# Mutating a nanobody against a Leptotrichiaceae RNA-binding protein

The target was an RNA-binding protein from Leptotrichiaceae, possibly a single domain of it: MSKYLKTVSFWIDELIQDKDKYEIKEETQGKNLNIYVDVQKSCMGKIIGRNGNIITAIRNQINTISKKDKMNVKIIVKDI

The starting binder was a 116-residue nanobody: QVQLQESGGGLVQAGGSLRLSCAASGNPVSNLEIGWYRQAPGKEREFVAGIYRRYFSYADSVKGRFTISRDNAKNTVYLQMNSLKPEDTAVYYCAAGEYSGGYQYWGQGTQVTVSS

Predicted starting complex, target first:
Amino acid sequence: MSKYLKTVSFWIDELIQDKDKYEIKEETQGKNLNIYVDVQKSCMGKIIGRNGNIITAIRNQINTISKKDKMNVKIIVKDI
Amino acid sequence: QVQLQESGGGLVQAGGSLRLSCAASGNPVSNLEIGWYRQAPGKEREFVAGIYRRYFSYADSVKGRFTISRDNAKNTVYLQMNSLKPEDTAVYYCAAGEYSGGYQYWGQGTQVTVSS
């Protein structure tokens, strides 16, 4: 699994206590990597944060790493 | 020390399905990152799919066709392969390691042959 998935999973593990309430999937396509975070609706706010501040912090950390690696990484959060 | 044994390979026509199994011993599969790799003749070994807990990784060439899953009671990881293509022909290897590390343990492989 990629270092990007491992970084995202670290955040989600800390934010959501019940591990059964989310899944994470990555799909790679050359220089593009999509990370899908599927989370129960009741936990969506824990990942997004007030005014999106938590998901923005996660994306900023990922973008810092991906720019160095010349990768395009997208994080897509969906409720289930 | 982890030992891995693949099974479920064989000959199948294009469009068909197979399910590969990776039976592990020595450590619970729930504690391991487990991945499938494949190697066609004259090519480098390439990543196919991986699983750790509820985290999943797929190569673009197999997304939507292959599904990785785990049965903790049987200490086994599966690769369900649907809509098989001749280019999926390879020896398929199971690999395992710690989530923070690389793959340290490898099976001997199982042959998958997809005829047109």

The site comprised the target's N-terminal M1, helical residues including L5, K6, S9, D13 and K19, and a strand running from Y22 to Q29. The nanobody's CDR2 and the framework just after it lay along that strand, pairing backbone to backbone as in a β-sheet. From CDR1, E33 contacted target M1 and formed a salt bridge with K6, while CDR3 reached K6 and S9.

All structures and binding outcomes here were computed, and none was measured. Each mutant was made from, and compared with, the best design up to that point, called the working design. Mutations are always in the nanobody, whose residues are numbered sequentially rather than by an antibody scheme.

## A59V

Replacing A59 in CDR2 with valine increased predicted affinity. Both residues only grazed target T28, though framework K63 gained a salt bridge with target E27. Valine favors β-strands, so it may have steadied the segment that pairs with the target. The mutant became the working design.

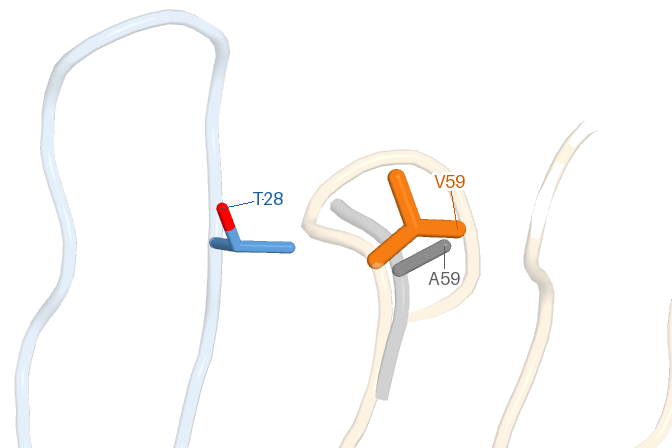
A59V near target T28, with the old side chain in gray, the new one in orange and the target in blue. These views use one predicted model apiece and draw its polar contacts as dashes; a bond that most other predictions lack is treated as absent in the text.

## S100T

S100T, in CDR3, left predicted affinity about the same. Neither serine nor threonine made lasting contact with the target, so the extra methyl group had little to act on. Nanobody S57 picked up a contact with target M1, to no evident benefit, and S100 stayed.

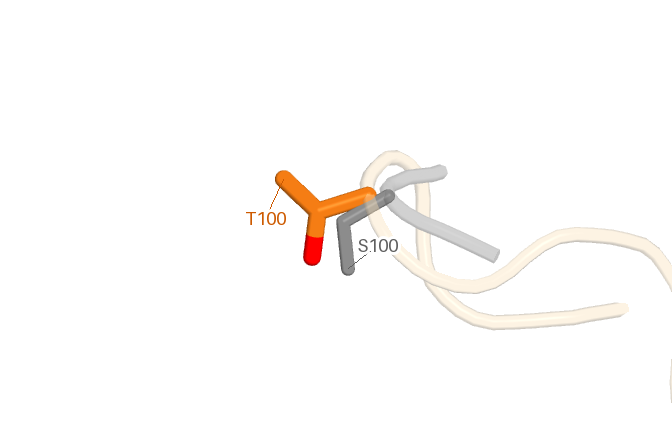
S100T, with no target residue close enough to be drawn.

## Y58W

Predicted affinity rose when Y58 in CDR2 became tryptophan. The tyrosine had rested against target K25 while its backbone hydrogen-bonded to E26 and T28. Tryptophan preserved all of this and also reached E27, adding both packing and a hydrogen bond.

Lysine and glutamate have nonpolar stems beneath their charged tips, and the broader ring probably covered these better. Y58W joined A59V in the working design.

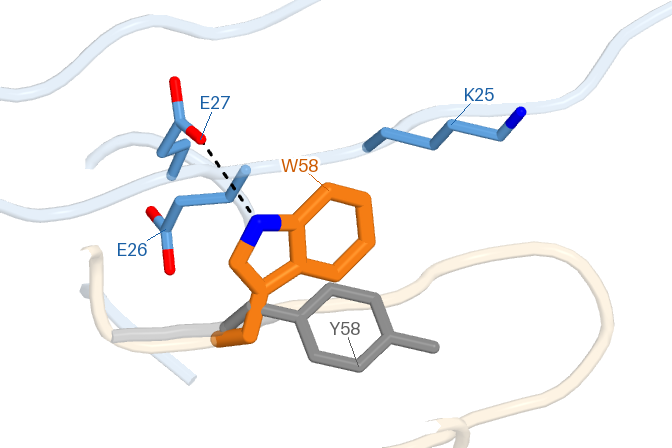
Y58W beside target K25, E26 and E27.

## S57K

With lysine in place of S57, predicted affinity fell sharply. The serine had sat against target E26 and hydrogen-bonded to it, whereas the mutant could not be placed reliably on the target. Lysine might seem a natural partner for glutamate, but it was perhaps too long for this spot in the paired strand. S57 was retained.

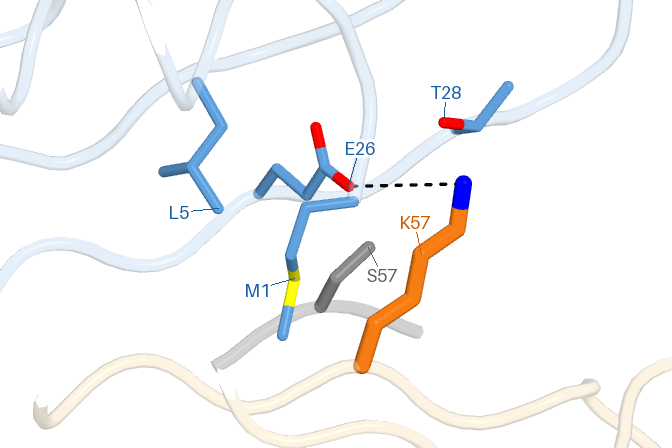
S57K with target M1, L5, E26 and T28.

## R53F

The CDR2 mutation R53F made little difference to predicted affinity. Arginine had formed a salt bridge with target D13, but also lay near the like charge of K19. Phenylalanine gave up the bridge and leaned against K19 instead.

Nearby, nanobody R54 gained hydrogen bonds to the backbone of target K19 and D20, while Y55 lost its bond to D13. Gains and losses seemed to cancel, and the working design was unchanged.

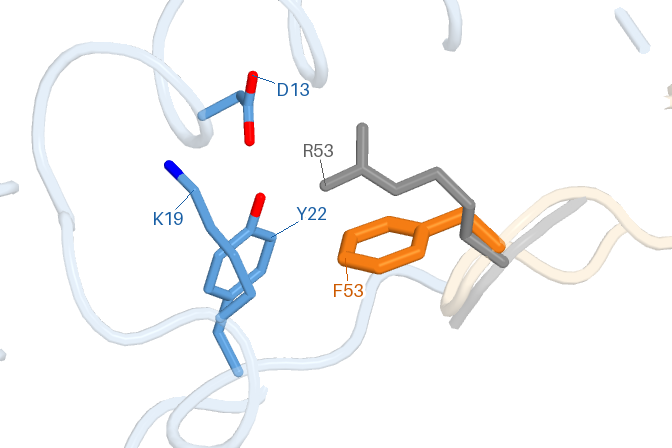
R53F among target D13, K19 and Y22.

## Y99W

Swapping Y99 in CDR3 for tryptophan decreased predicted affinity. Tyrosine had lain against target K6, with a backbone hydrogen bond to that residue and another hydrogen bond to S9. Tryptophan kept the K6 interactions and reached M1 and L5, but lost the bond to S9.

Nanobody Y55 also lost contact with target M1 and Y22, suggesting that the larger ring disturbed its neighbor. The mutation was dropped.

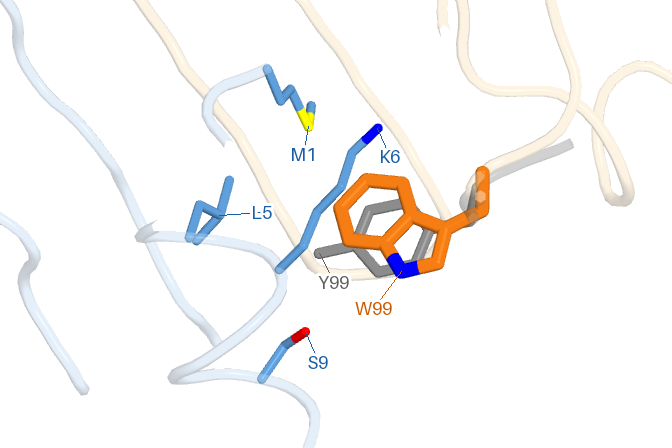
Y99W near target M1, L5, K6 and S9.

## Y99L

Leucine at the same position caused a large drop in predicted affinity. No dependable binding mode emerged, so there were no new contacts to inspect. Leucine has neither a flat ring to lay against target K6 nor a hydroxyl for S9, and hydrophobicity alone was apparently insufficient. Y99 stayed.

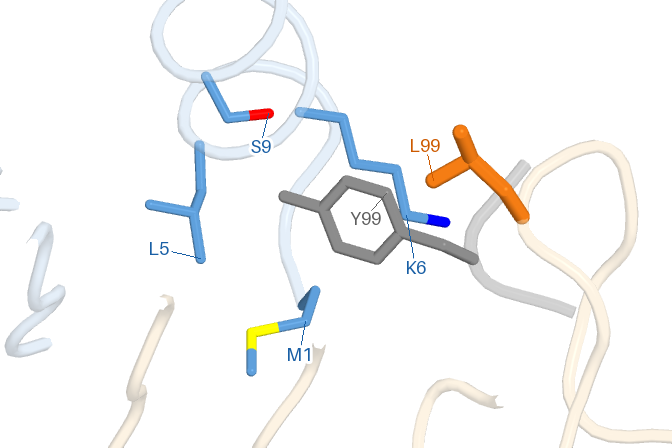
Y99L with target M1, L5, K6 and S9.

## F56L

F56L, in the paired stretch of CDR2, lowered predicted affinity. Like phenylalanine, leucine touched target K25 and made backbone hydrogen bonds with I24 and E26, so the contacts did not explain the decline. A ring may simply cover the lysine's stem better. The working design kept F56.

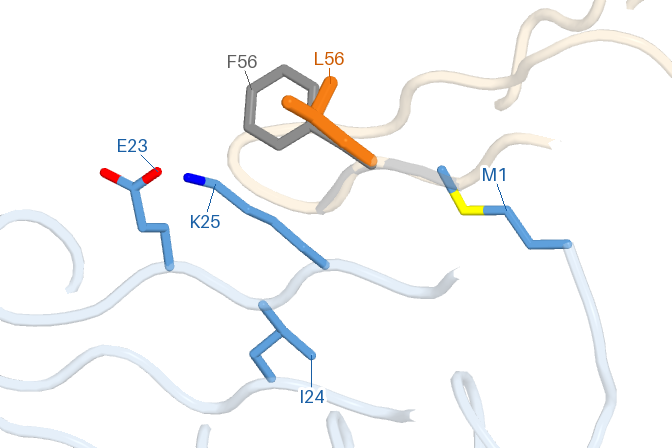
F56L beside target M1, E23, I24 and K25.

## Y52L

Predicted affinity decreased steeply when Y52 in CDR2 was changed to leucine. The tyrosine had nestled against target M1, and the mutant had no convincing position on the target. Aromatic rings associate well with methionine, which may be why a shorter aliphatic side chain was a poor substitute. Y52 remained.

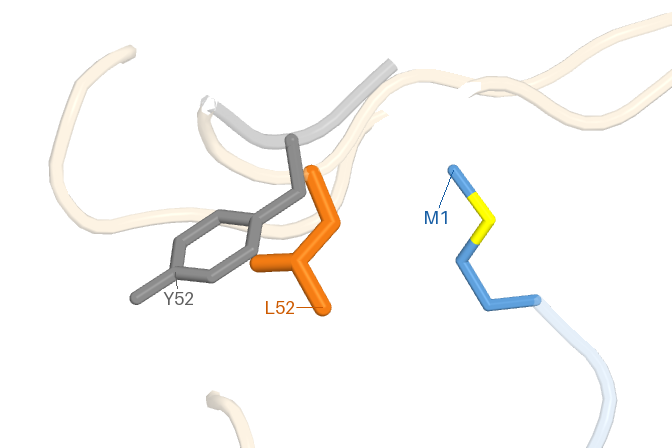
Y52L next to target M1.

## Y103W

Putting tryptophan at CDR3 position 103 reduced predicted affinity. In the working design, Y103 hydrogen-bonded to the backbone of target M1, whereas tryptophan merely brushed that residue. The extra bulk probably could not make up for a well-placed hydroxyl, and the mutation was set aside.

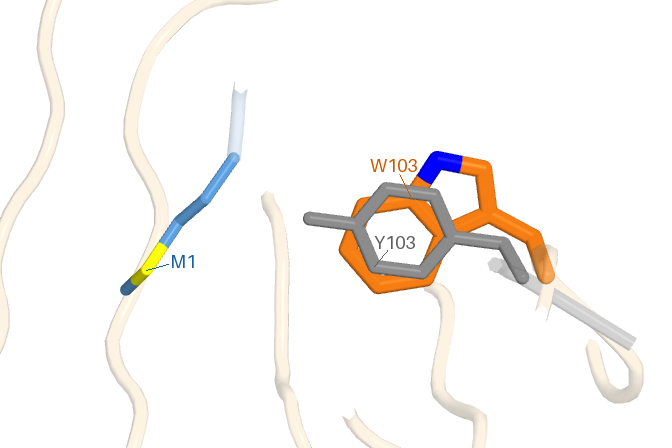
Y103W near target M1.

## V59S

V59S brought a large decrease in predicted affinity. Serine, like valine, hardly reached target T28. However, neighboring W58 lost its packing against target E27, and framework D60 was no longer near that residue's like charge.

Valine thus ranked above both alanine and serine with almost no direct contact. That pattern suggested a role in supporting the nanobody's own strand and positioning its neighbors. V59 stayed.

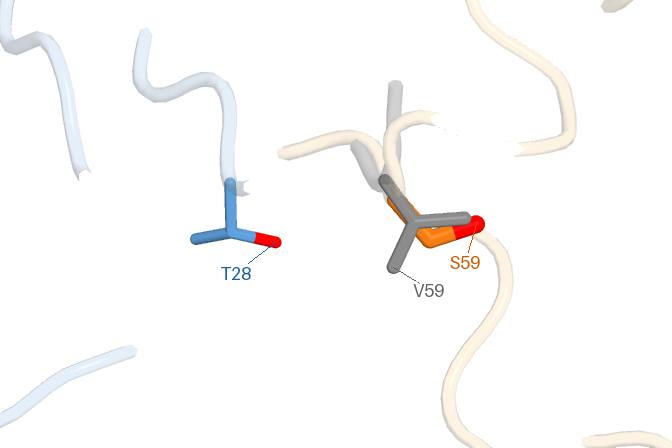
V59S near target T28.

## Y55D

Aspartate at CDR2 position 55 sharply decreased predicted affinity. Y55 had fitted among target M1, S9, Y22 and I24 and hydrogen-bonded to D13. Aspartate only touched L5 and hydrogen-bonded to S9.

Nanobody R54 also lost its salt bridge with target E23, and Y99 its bond to S9. A short, negative side chain likely suited this largely nonpolar pocket poorly, especially with D13 at its edge. The mutant was discarded.

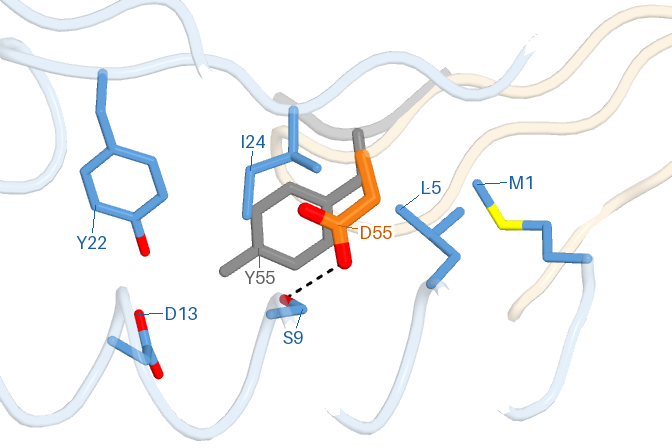
Y55D among target M1, L5, S9, D13, Y22 and I24.

## Y55R

Predicted affinity also fell a long way with Y55R. Arginine formed a salt bridge with target D13, touched M1, L5 and S9, and hydrogen-bonded to S9, but lost contact with Y22 and I24.

Meanwhile, nanobody R53 lost its own bridge to D13, Y99 its bond to S9, and Y103 its bond to M1. The new polar interactions seemed largely to displace existing ones, and the mutation was not kept.

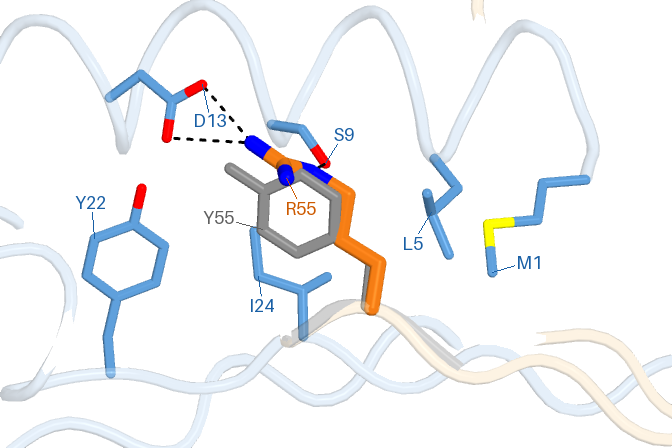
Y55R with target M1, L5, S9, D13, Y22 and I24.

## Y99G

Changing Y99 to glycine greatly reduced predicted affinity, and the modelled complex was too uncertain to interpret. Glycine could in principle still make the backbone hydrogen bond to target K6, so the result pointed to the missing side chain, or perhaps a floppier CDR3. The working design was unchanged.

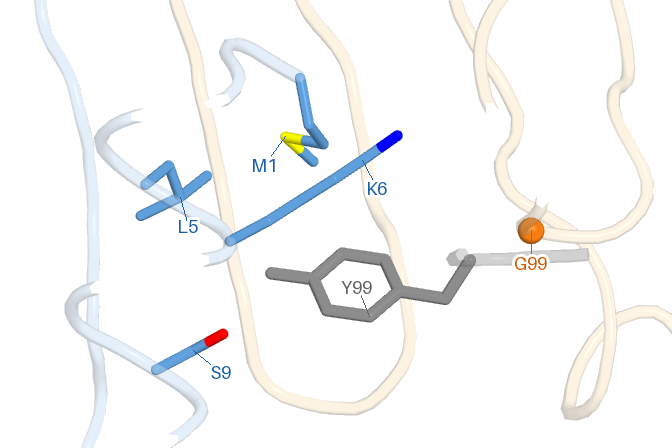
Y99G near target M1, L5, K6 and S9.

## Y99E

For Y99E, predicted affinity was much lower. Glutamate offered a charge complementary to target K6, yet no reliable complex was found. Nanobody E33 already paired with that lysine in the working design, so another acid may have had little to add.

Tyrosine stayed. Tryptophan had been the least costly replacement, consistent with a preference for a ring here.

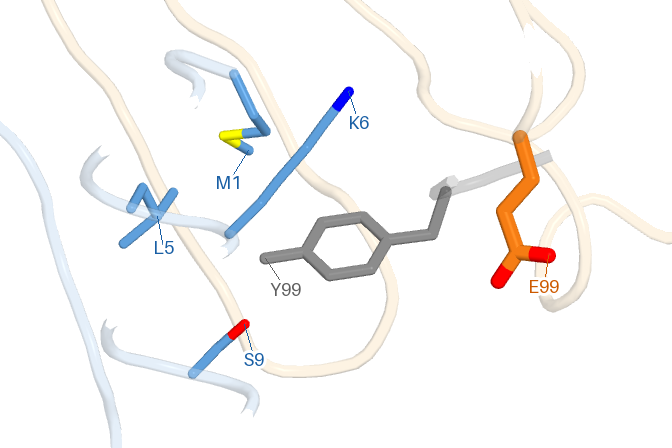
Y99E beside target M1, L5, K6 and S9.

## Y55K

Lysine at position 55 decreased predicted affinity. It kept tyrosine's contacts with target M1, S9 and I24 and formed a salt bridge with D13, but did not reach Y22. As with arginine, nanobody R53, Y99 and Y103 lost their bonds to D13, S9 and M1, respectively.

Retaining I24 may explain why lysine cost less than arginine or aspartate. It was not carried forward.

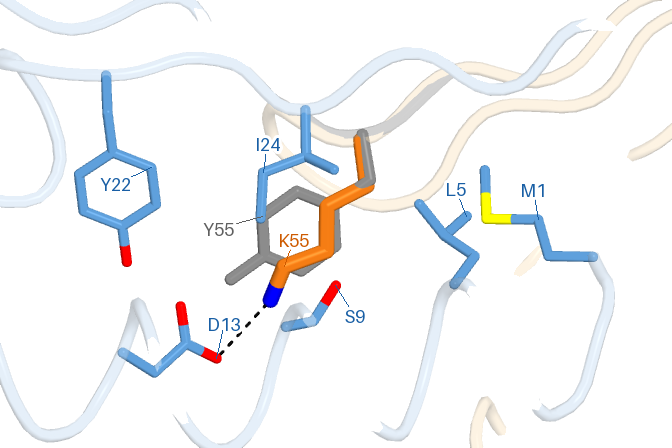
Y55K among target M1, L5, S9, D13, Y22 and I24.

## Y55F

Y55F increased predicted affinity. Removing the hydroxyl sacrificed the hydrogen bond to target D13, but the ring stayed against M1, S9, Y22 and I24 and added L5. Nanobody R53 kept its salt bridge with D13 and gained packing against K19.

Together with the charged variants, this suggested that filling the pocket with a nonpolar ring mattered more than bonding to its rim. Y55F entered the working design.

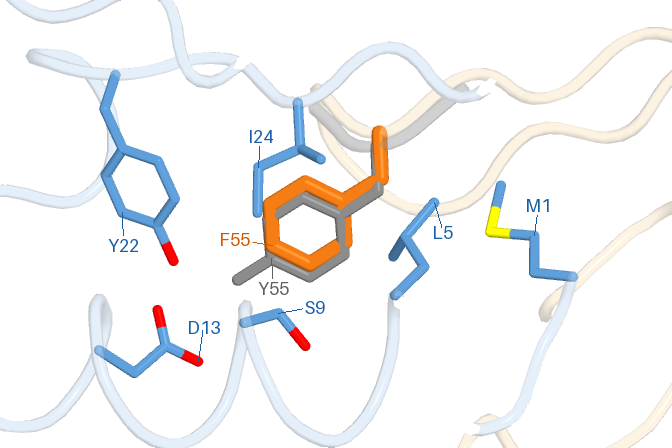
Y55F with target M1, L5, S9, D13, Y22 and I24.

## The final design

The best design overall carried Y55F+Y58W+A59V, all in CDR2. Its predicted affinity was far higher than the starting nanobody's, and its interface was modelled with confidence. W58 still covered target K25 and E27, although its hydrogen bond to E27 was no longer seen.

Final sequence: QVQLQESGGGLVQAGGSLRLSCAASGNPVSNLEIGWYRQAPGKEREFVAGIYRRFFSWVDSVKGRFTISRDNAKNTVYLQMNSLKPEDTAVYYCAAGEYSGGYQYWGQGTQVTVSS

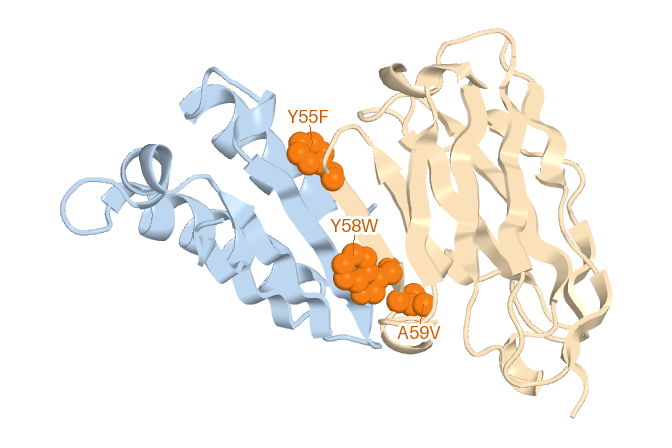
The whole final complex, with the target in pale blue, the nanobody in pale orange and the mutated side chains as orange spheres.

## What this target wants

The predictions favored a binder that paired its backbone with target I24, E26 and T28, through nanobody positions 54, 56, 58 and 60. Along that strand, they preferred phenylalanine at 56 and tryptophan at 58 over the stems of K25 and E27, a small serine at 57 for E26, and valine at 59, probably for support.

Around the target's N-terminus, they favored aromatics: phenylalanine at 55 in the pocket formed by M1, L5, S9, Y22 and I24, tyrosine at 99 for K6 and S9, and tyrosines at 52 and 103 for M1. Salt bridges from nanobody E33, R54 and K63 to target K6, E23 and E27 were present in the final model, but those positions were never mutated. Positions 53 and 100 tolerated the substitutions tried.

The predictions argued against charges at 55, lysine at 57 and glutamate at 99, even with an opposite charge nearby. They also disfavored serine at 59, trading rings for leucine at 52, 56 or 99, removing the side chain at 99, and enlarging the hydrogen-bonding tyrosines at 99 and 103 to tryptophan.